# An antibody against a Paenibacillus nuclease-related domain

The site on this Paenibacillus nuclease-related domain-containing protein mixed greasy and charged chemistry. A helical face displayed Tyr77, Tyr81 and Val82 among Arg78 and Arg88, flanked by a strand carrying Ser28 and loops carrying Thr58, Asp71 and Pro114. An antibody Fv had to cover the nonpolar patches while satisfying the polar groups it shielded from water. Nothing was measured experimentally; all structures and binding effects were computational predictions.

Target: MDKNGKRLLELGSSYIVLHSQRVTAGGSSQVIEHLAIGPNGVFHIRTEGCAGIIRLATEGIQRGEEKGYEDVTGPLYRNEYVVKQKLRSKRLEADVVGLLCFVHPDCRLEGRMPVFTAVRADQLTEVIQSYKPKKLLSVAEVKEIASLMEAGSGRNTG

Starting Fv: VH: QVQLLESGGKLVKPGGSLRLSCAASGFTFSRYDMIWIRQAPGKGLEWISYIDRSGDFKIYADSLMGRFTISRDNAKNSLYLQMNSLRTEDTAVYYCARGDPIKGLPGPFFYTLQHWGQGTLVTVSS VL: DIVMTQSPLSLPVTPGEPASISCRSSQSLQLSDDTNLLEWYLQKPGQSPQLLIYLASKRASGVPDRFSGSGSGTDFTLKISRVEAEDAGVYYCMQSRYSPRTFGGGTKVEIK

This is the structural model for those sequences.
Amino acid sequence: MDKNGKRLLELGSSYIVLHSQRVTAGGSSQVIEHLAIGPNGVFHIRTEGCAGIIRLATEGIQRGEEKGYEDVTGPLYRNEYVVKQKLRSKRLEADVVGLLCFVHPDCRLEGRMPVFTAVRADQLTEVIQSYKPKKLLSVAEVKEIASLMEAGSGRNTG
Amino acid sequence: QVQLLESGGKLVKPGGSLRLSCAASGFTFSRYDMIWIRQAPGKGLEWISYIDRSGDFKIYADSLMGRFTISRDNAKNSLYLQMNSLRTEDTAVYYCARGDPIKGLPGPFFYTLQHWGQGTLVTVSS
Amino acid sequence: DIVMTQSPLSLPVTPGEPASISCRSSQSLQLSDDTNLLEWYLQKPGQSPQLLIYLASKRASGVPDRFSGSGSGTDFTLKISRVEAEDAGVYYCMQSRYSPRTFGGGTKVEIK
């Protein structure tokens, strides 16, 4: 379990946390590194290990003195799509929030990305727990969503 | 010169199946995401499906309800749309289009539709 | 799905006069960096659609200066400063912020 996976255990019993989940929807499949499902939404988290000053922009991230920006958000867009399609397939409504989490202790984030939230690992649980949702989820809905996202990961169809 | 040429449109009865093709030339096909758009006669444009350059990630309009499958063969520079359980409301001209990345924007969601094929007509009627 | 509403549905214009087409989205198309993911397309009679404007206000390559896009959030406008005969056709807006991408219903511009 990586550093973000261990930190997500701190969210408490109102959250269900899943790791390395293969989610299939709409003819596409995506392995999602971390999911946290709680009363305030469905959070999908991707890990970044780079250090130093990280500049965030629409184009992606720029590390230190590197020329240009690297697009590291493609997996986040794909995660968001498959999660939303799974929810839609069961007529479930929930906030879906994508997080890019920087785990290196020496990283410093500058700027912002337009769609997804970049956070440091030491702020991950606070950002999740403080998110203000459009819709609160019941315990039953949280469990249903978690079960929906687990489909296929512990089950062989062939 | 970028060229996209759709083929395979014809008259099909409701409930039938049909496969459309889009032949690409004038560019490195495997470096571009591809899109299908349709237009019912006398009606507006409807985005229906997307496939990324590797063929591994696909997006569909909700209205298709799992009846259509997009695919590609990068070795043959070809894009495909498999249409099953056809309905009269699927009658349309079907266009393929190339997803052109927007400079300075990331990922599979930031493209424009600058190059379109000429379209192929699918008619679903008894 | 995001609903895109265009007005007017039909727009007769005298050559040389300005034209203005409105597009409204059911949700904001604006990103946190103020980027607006809205495009305009023109379909001339008997032709495939062609891109005119992207990112709400940027002209695609080869598009004349008389075409301009503006707006933000949920409200967008395409303006043609002096309509020419070749501008006849159906104009579509399309949002590209949300999946699936959705087009407006179209505005038919007719030259009178």

Numbering runs sequentially along each chain, without an antibody numbering scheme.

## The heavy-chain loops, Thr58 and the helical face

The first mutant, heavy-chain Leu105Phe, altered a CDR-H3 residue resting against target Thr58. It was predicted to match the starting design in affinity and was not kept. The ring also lay against Thr58, while the backbone hydrogen bond from heavy-chain Gly107 to target Asp71 disappeared. Extra bulk apparently bought no net advantage.

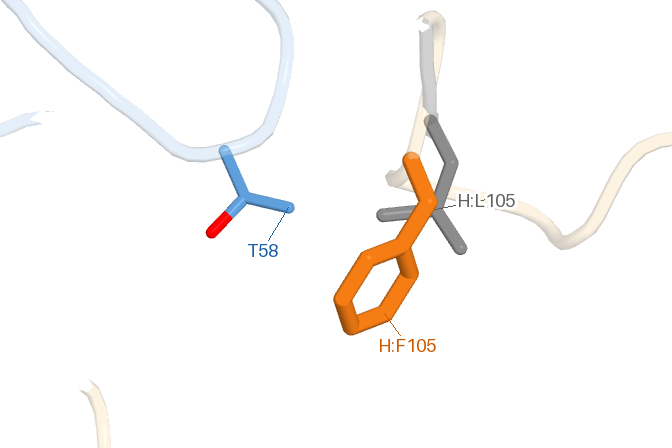
Heavy-chain Leu105Phe beside target Thr58, with the old side chain gray, the new one orange and the target blue. Here and below, any dashes link polar atoms that lie close in one sampled model; only those that persist from model to model count as bonds in the text.

Heavy-chain Phe57Leu replaced a CDR-H2 ring nestled among target Ser28, Arg78, Tyr81 and Val82. All told, this mutant was predicted to bind far more weakly. No reliable binding geometry emerged. Leucine is hydrophobic too, but probably lacked the broad, flat surface needed to span strand and helix.

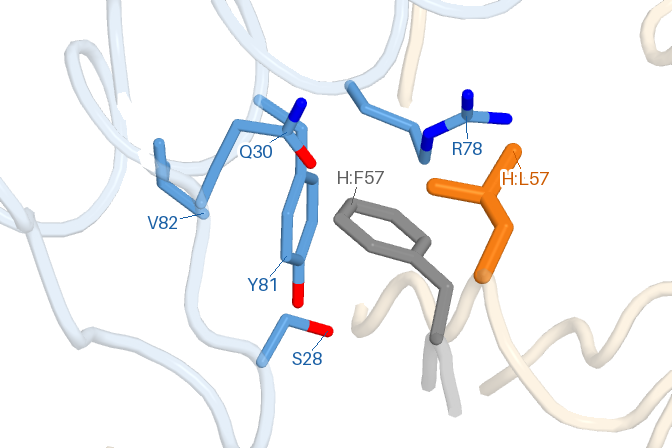
Heavy-chain Phe57Leu with target Ser28, Gln30, Arg78, Tyr81 and Val82.

Heavy-chain Phe109Ser removed a CDR-H3 ring that leaned on target Tyr77. Predicted binding went down. The complex could not be modelled with confidence, but a small hydroxyl side chain would presumably leave the tyrosine uncovered.

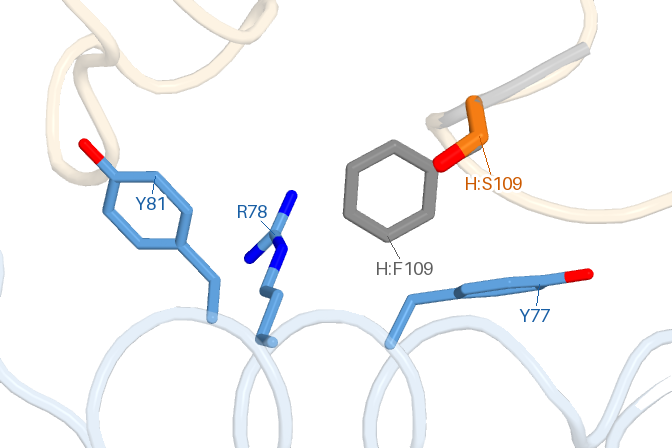
Heavy-chain Phe109Ser with target Tyr77, Arg78 and Tyr81.

## Around Asp71 and Arg78

Heavy-chain Pro108Ser changed a CDR-H3 residue that only grazed target Gly74 and Tyr77. After this edit, the binder showed a predicted gain in affinity and became the current lead. The serine hydrogen-bonded to target Asp71 through both backbone and side chain. Proline has neither an amide hydrogen nor a hydroxyl, so the gain plausibly came from offering donors to the carboxylate.

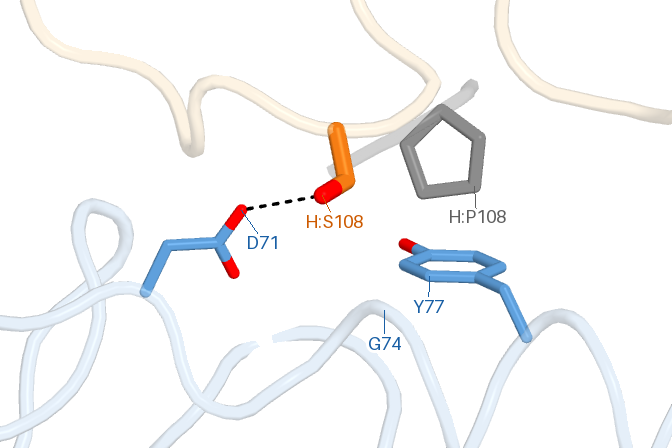
Heavy-chain Pro108Ser with target Asp71, Gly74 and Tyr77.

Heavy-chain Phe57Ile + Gly107Asp altered both the ring beside target Arg78 and a glycine whose backbone bonded to target Asp71. This mutant was expected to bind far more weakly than the current lead. Its placement was uncertain. Lost aromatic packing or repulsion between the aspartates could have been responsible, and the two could not be separated.

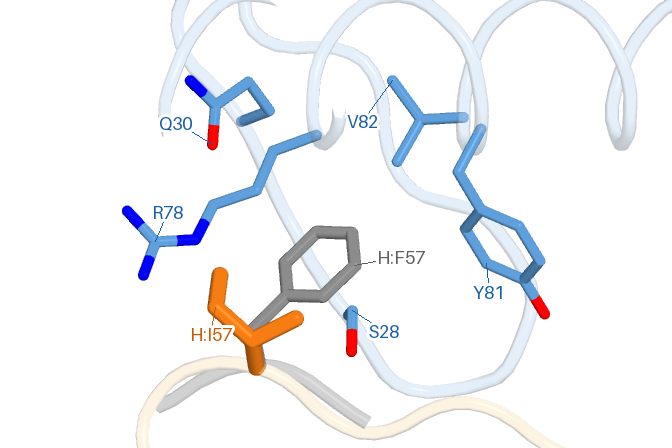
Heavy-chain Phe57Ile, laid onto the earlier design's pose, with target Ser28, Gln30, Arg78, Tyr81 and Val82.

Heavy-chain Gly107Arg put a long, basic side chain on that same glycine position. Computed binding went up, and the mutant became the current lead. The backbone bond to target Asp71 persisted, with no new salt bridge. Positive charge near the carboxylate may have helped, but the contacts alone did not explain the gain.

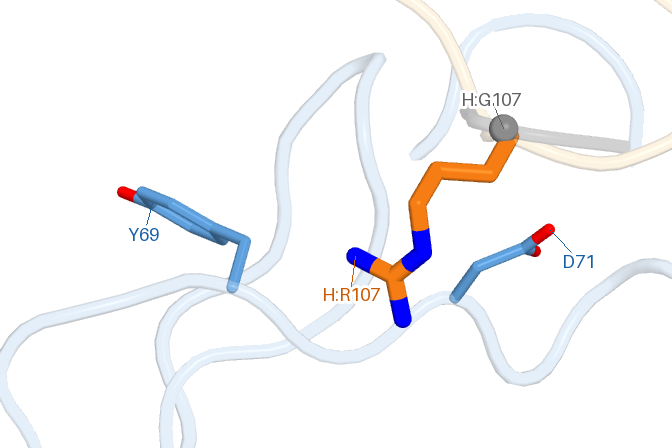
Heavy-chain Gly107Arg with target Tyr69 and Asp71.

Heavy-chain Ser108Tyr exchanged the serine bonded to target Asp71 for an aromatic residue. A loss in affinity was predicted. The tyrosine kept the backbone bond and pressed against target Asp71 and Gly74, and heavy-chain Tyr60 gained a backbone bond to target Tyr81. The side-chain bond to Asp71 was gone, however, suggesting that a well-placed hydroxyl was worth more than added surface.

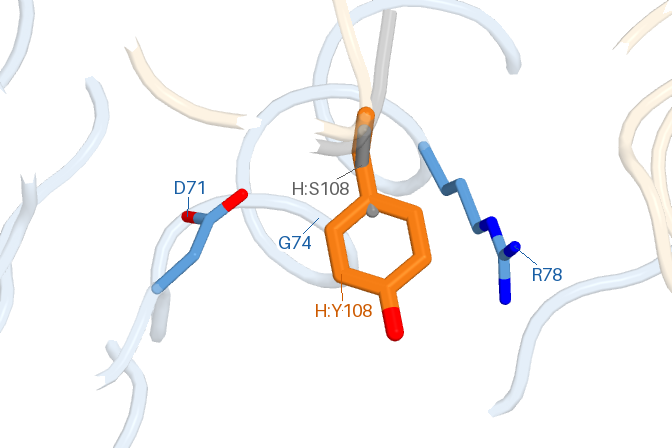
Heavy-chain Ser108Tyr with target Asp71, Gly74 and Arg78.

Heavy-chain Phe57Asp substituted a carboxylate for the ring lying against target Arg78, Tyr81 and Val82. Overall, the mutant bound far more weakly in the model, and it had no dependable orientation. Any attraction to the arginine probably could not repay the lost packing and the cost of stripping water from a charge.

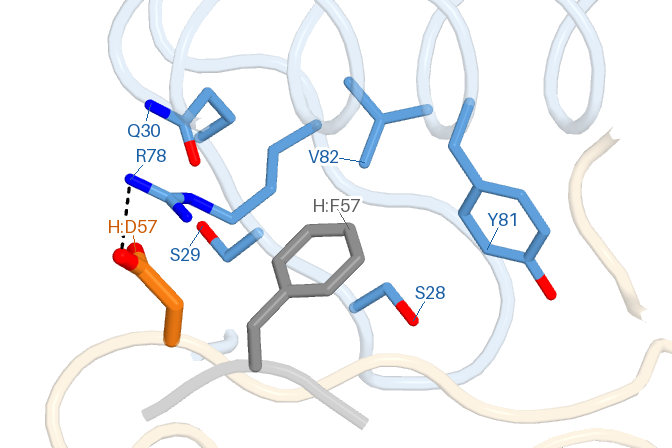
Heavy-chain Phe57Asp with target Ser28, Ser29, Gln30, Arg78, Tyr81 and Val82.

Heavy-chain Phe57Leu + Arg107Ser shrank that ring position together with the arginine whose backbone held target Asp71. Predicted binding fell steeply, and no trustworthy complex resulted. The leucine had already been damaging alone, so the serine's share remained unknown.

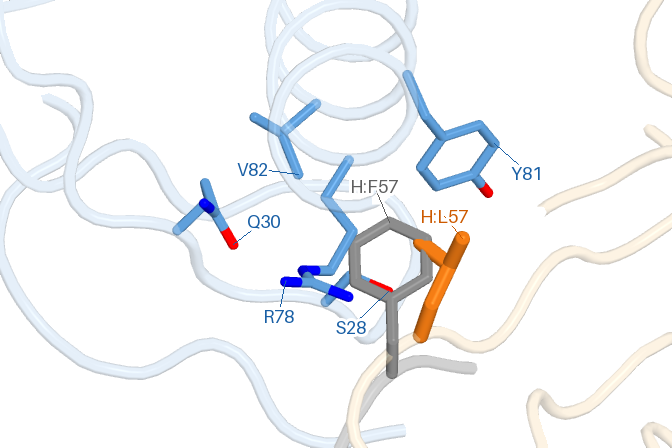
Heavy-chain Phe57Leu with target Ser28, Gln30, Arg78, Tyr81 and Val82.

## Tyr81 and the neighboring strand

Light-chain Ser96Asn + Ser99Pro changed two CDR-L3 serines, the first without lasting target contact and the second lying against target Tyr81. The pair brought a predicted gain in affinity and was carried into the current lead. The asparagine made no stable contact, the proline still met Tyr81, and heavy-chain Tyr60 shifted from target Gly26 to Gly27. Proline may have stiffened the loop or suited the aromatic face, but neither edit was tested alone.

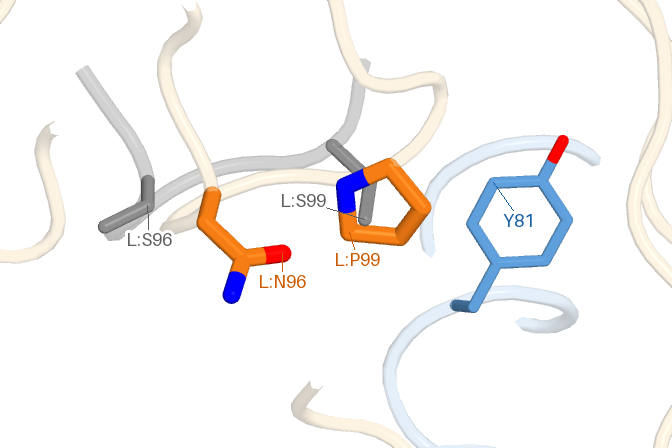
Light-chain Ser96Asn + Ser99Pro with target Tyr81.

Heavy-chain Phe57Leu was then applied to this lead, in which the ring touched target Ser28, Ser29, Arg78, Tyr81 and Val82. This mutant was predicted to bind more weakly. The leucine reached only Arg78 and Tyr81, and heavy-chain Tyr60 lost target Gly27. This supported the inference that the ring served to bridge helix and strand.

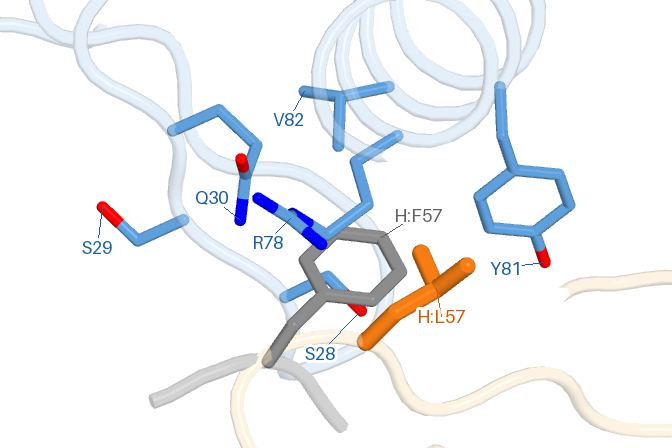
Heavy-chain Phe57Leu with target Ser28, Ser29, Gln30, Arg78, Tyr81 and Val82.

## Tyr77 and the flanking loops

Heavy-chain Phe110Thr + light-chain Ser32Val replaced a ring on target Tyr77 and a CDR-L1 serine hydrogen-bonded to the backbone of target Pro114. Modelled binding dropped sharply. The threonine scarcely reached Tyr77, and the valine touched Pro114 but had no hydroxyl to bond with it. Either loss could have dominated. New packing of heavy-chain Tyr60 on target Gly26 and heavy-chain Leu105 on target Thr58 evidently did not compensate.

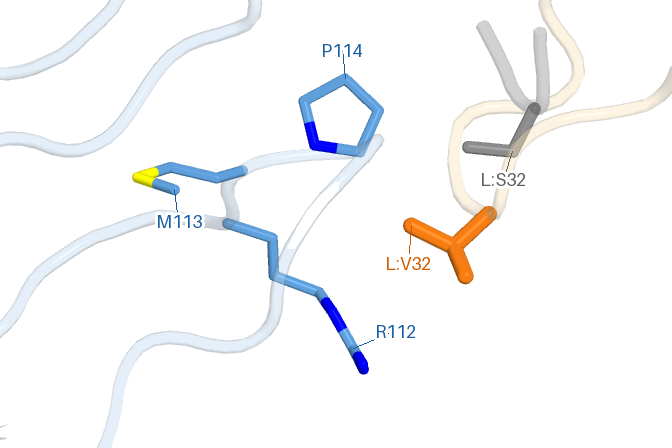
Light-chain Ser32Val with target Arg112, Met113 and Pro114.

Heavy-chain Thr112Tyr enlarged a CDR-H3 residue that had no persistent contact with the target. Predicted affinity stayed about level with the current lead, which was retained. The tyrosine likewise found no partner, probably because it lay outside the interface.

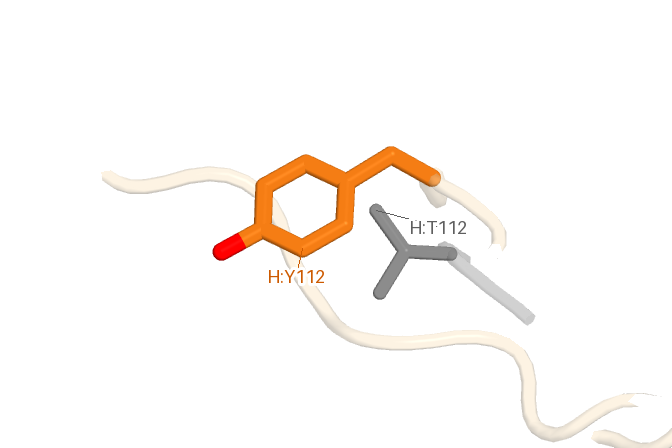
Heavy-chain Thr112Tyr, with no target residue near enough to be drawn.

Heavy-chain Leu105Tyr + Arg107Lys changed a leucine that by now just brushed target Thr58 and Glu59, and the arginine backbone-bonded to target Asp71. On balance, the mutant was expected to bind more weakly. The tyrosine settled against Thr58 and the lysine preserved both bond and charge, so the contacts left the loss unexplained and neither edit could be singled out.

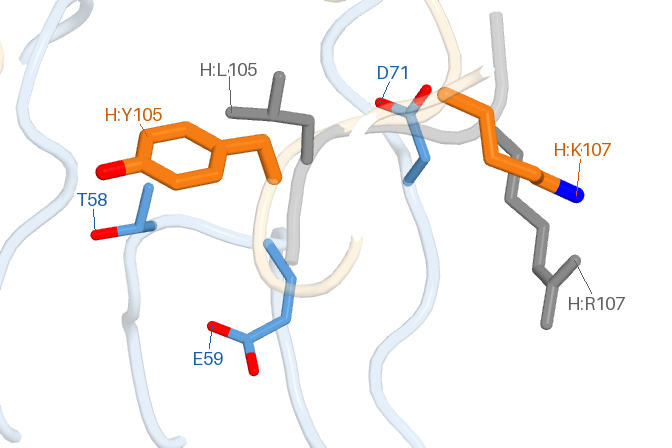
Heavy-chain Leu105Tyr + Arg107Lys with target Thr58, Glu59 and Asp71.

## The assembled interface

The best design combined heavy-chain Gly107Arg + Pro108Ser with light-chain Ser96Asn + Ser99Pro. It was predicted to bind far better than the starting Fv, with a confidently modelled interface.

Final Fv: VH: QVQLLESGGKLVKPGGSLRLSCAASGFTFSRYDMIWIRQAPGKGLEWISYIDRSGDFKIYADSLMGRFTISRDNAKNSLYLQMNSLRTEDTAVYYCARGDPIKGLPRSFFYTLQHWGQGTLVTVSS VL: DIVMTQSPLSLPVTPGEPASISCRSSQSLQLSDDTNLLEWYLQKPGQSPQLLIYLASKRASGVPDRFSGSGSGTDFTLKISRVEAEDAGVYYCMQNRYPPRTFGGGTKVEIK

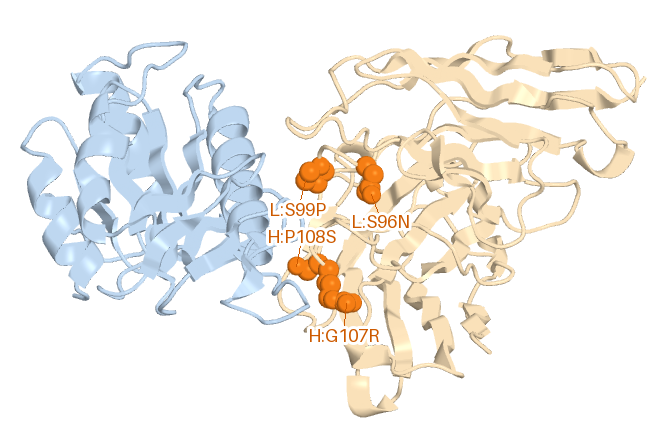
The final complex, with the target pale blue, the binder pale orange and side chains that differ from the start as orange spheres.

The predictions favored aromatic cover for the target's helical face: heavy-chain Phe57 reaching from Ser28 and Ser29 to Arg78, Tyr81 and Val82, and heavy-chain Phe109 on Tyr77. At target Asp71 they favored backbone hydrogen bonds, a small hydroxyl side chain at heavy-chain 108 and arginine at heavy-chain 107. Light-chain Asn96 and Pro99 were favored as a pair, with the proline against target Tyr81.

Heavy-chain Phe110 on target Tyr77 and light-chain Ser32 at target Pro114 seemed worth keeping, though they were only tested together. Salt bridges from heavy-chain Asp62 and light-chain Asp1 to target Arg88, and a hydrogen bond from light-chain Asp33 to target Thr58, were modelled but never probed.

Larger rings at heavy-chain 105 or 112 offered no predicted benefit. The predictions argued against aliphatic or acidic replacements at heavy-chain 57, serine at heavy-chain 109, and proline or tyrosine at heavy-chain 108.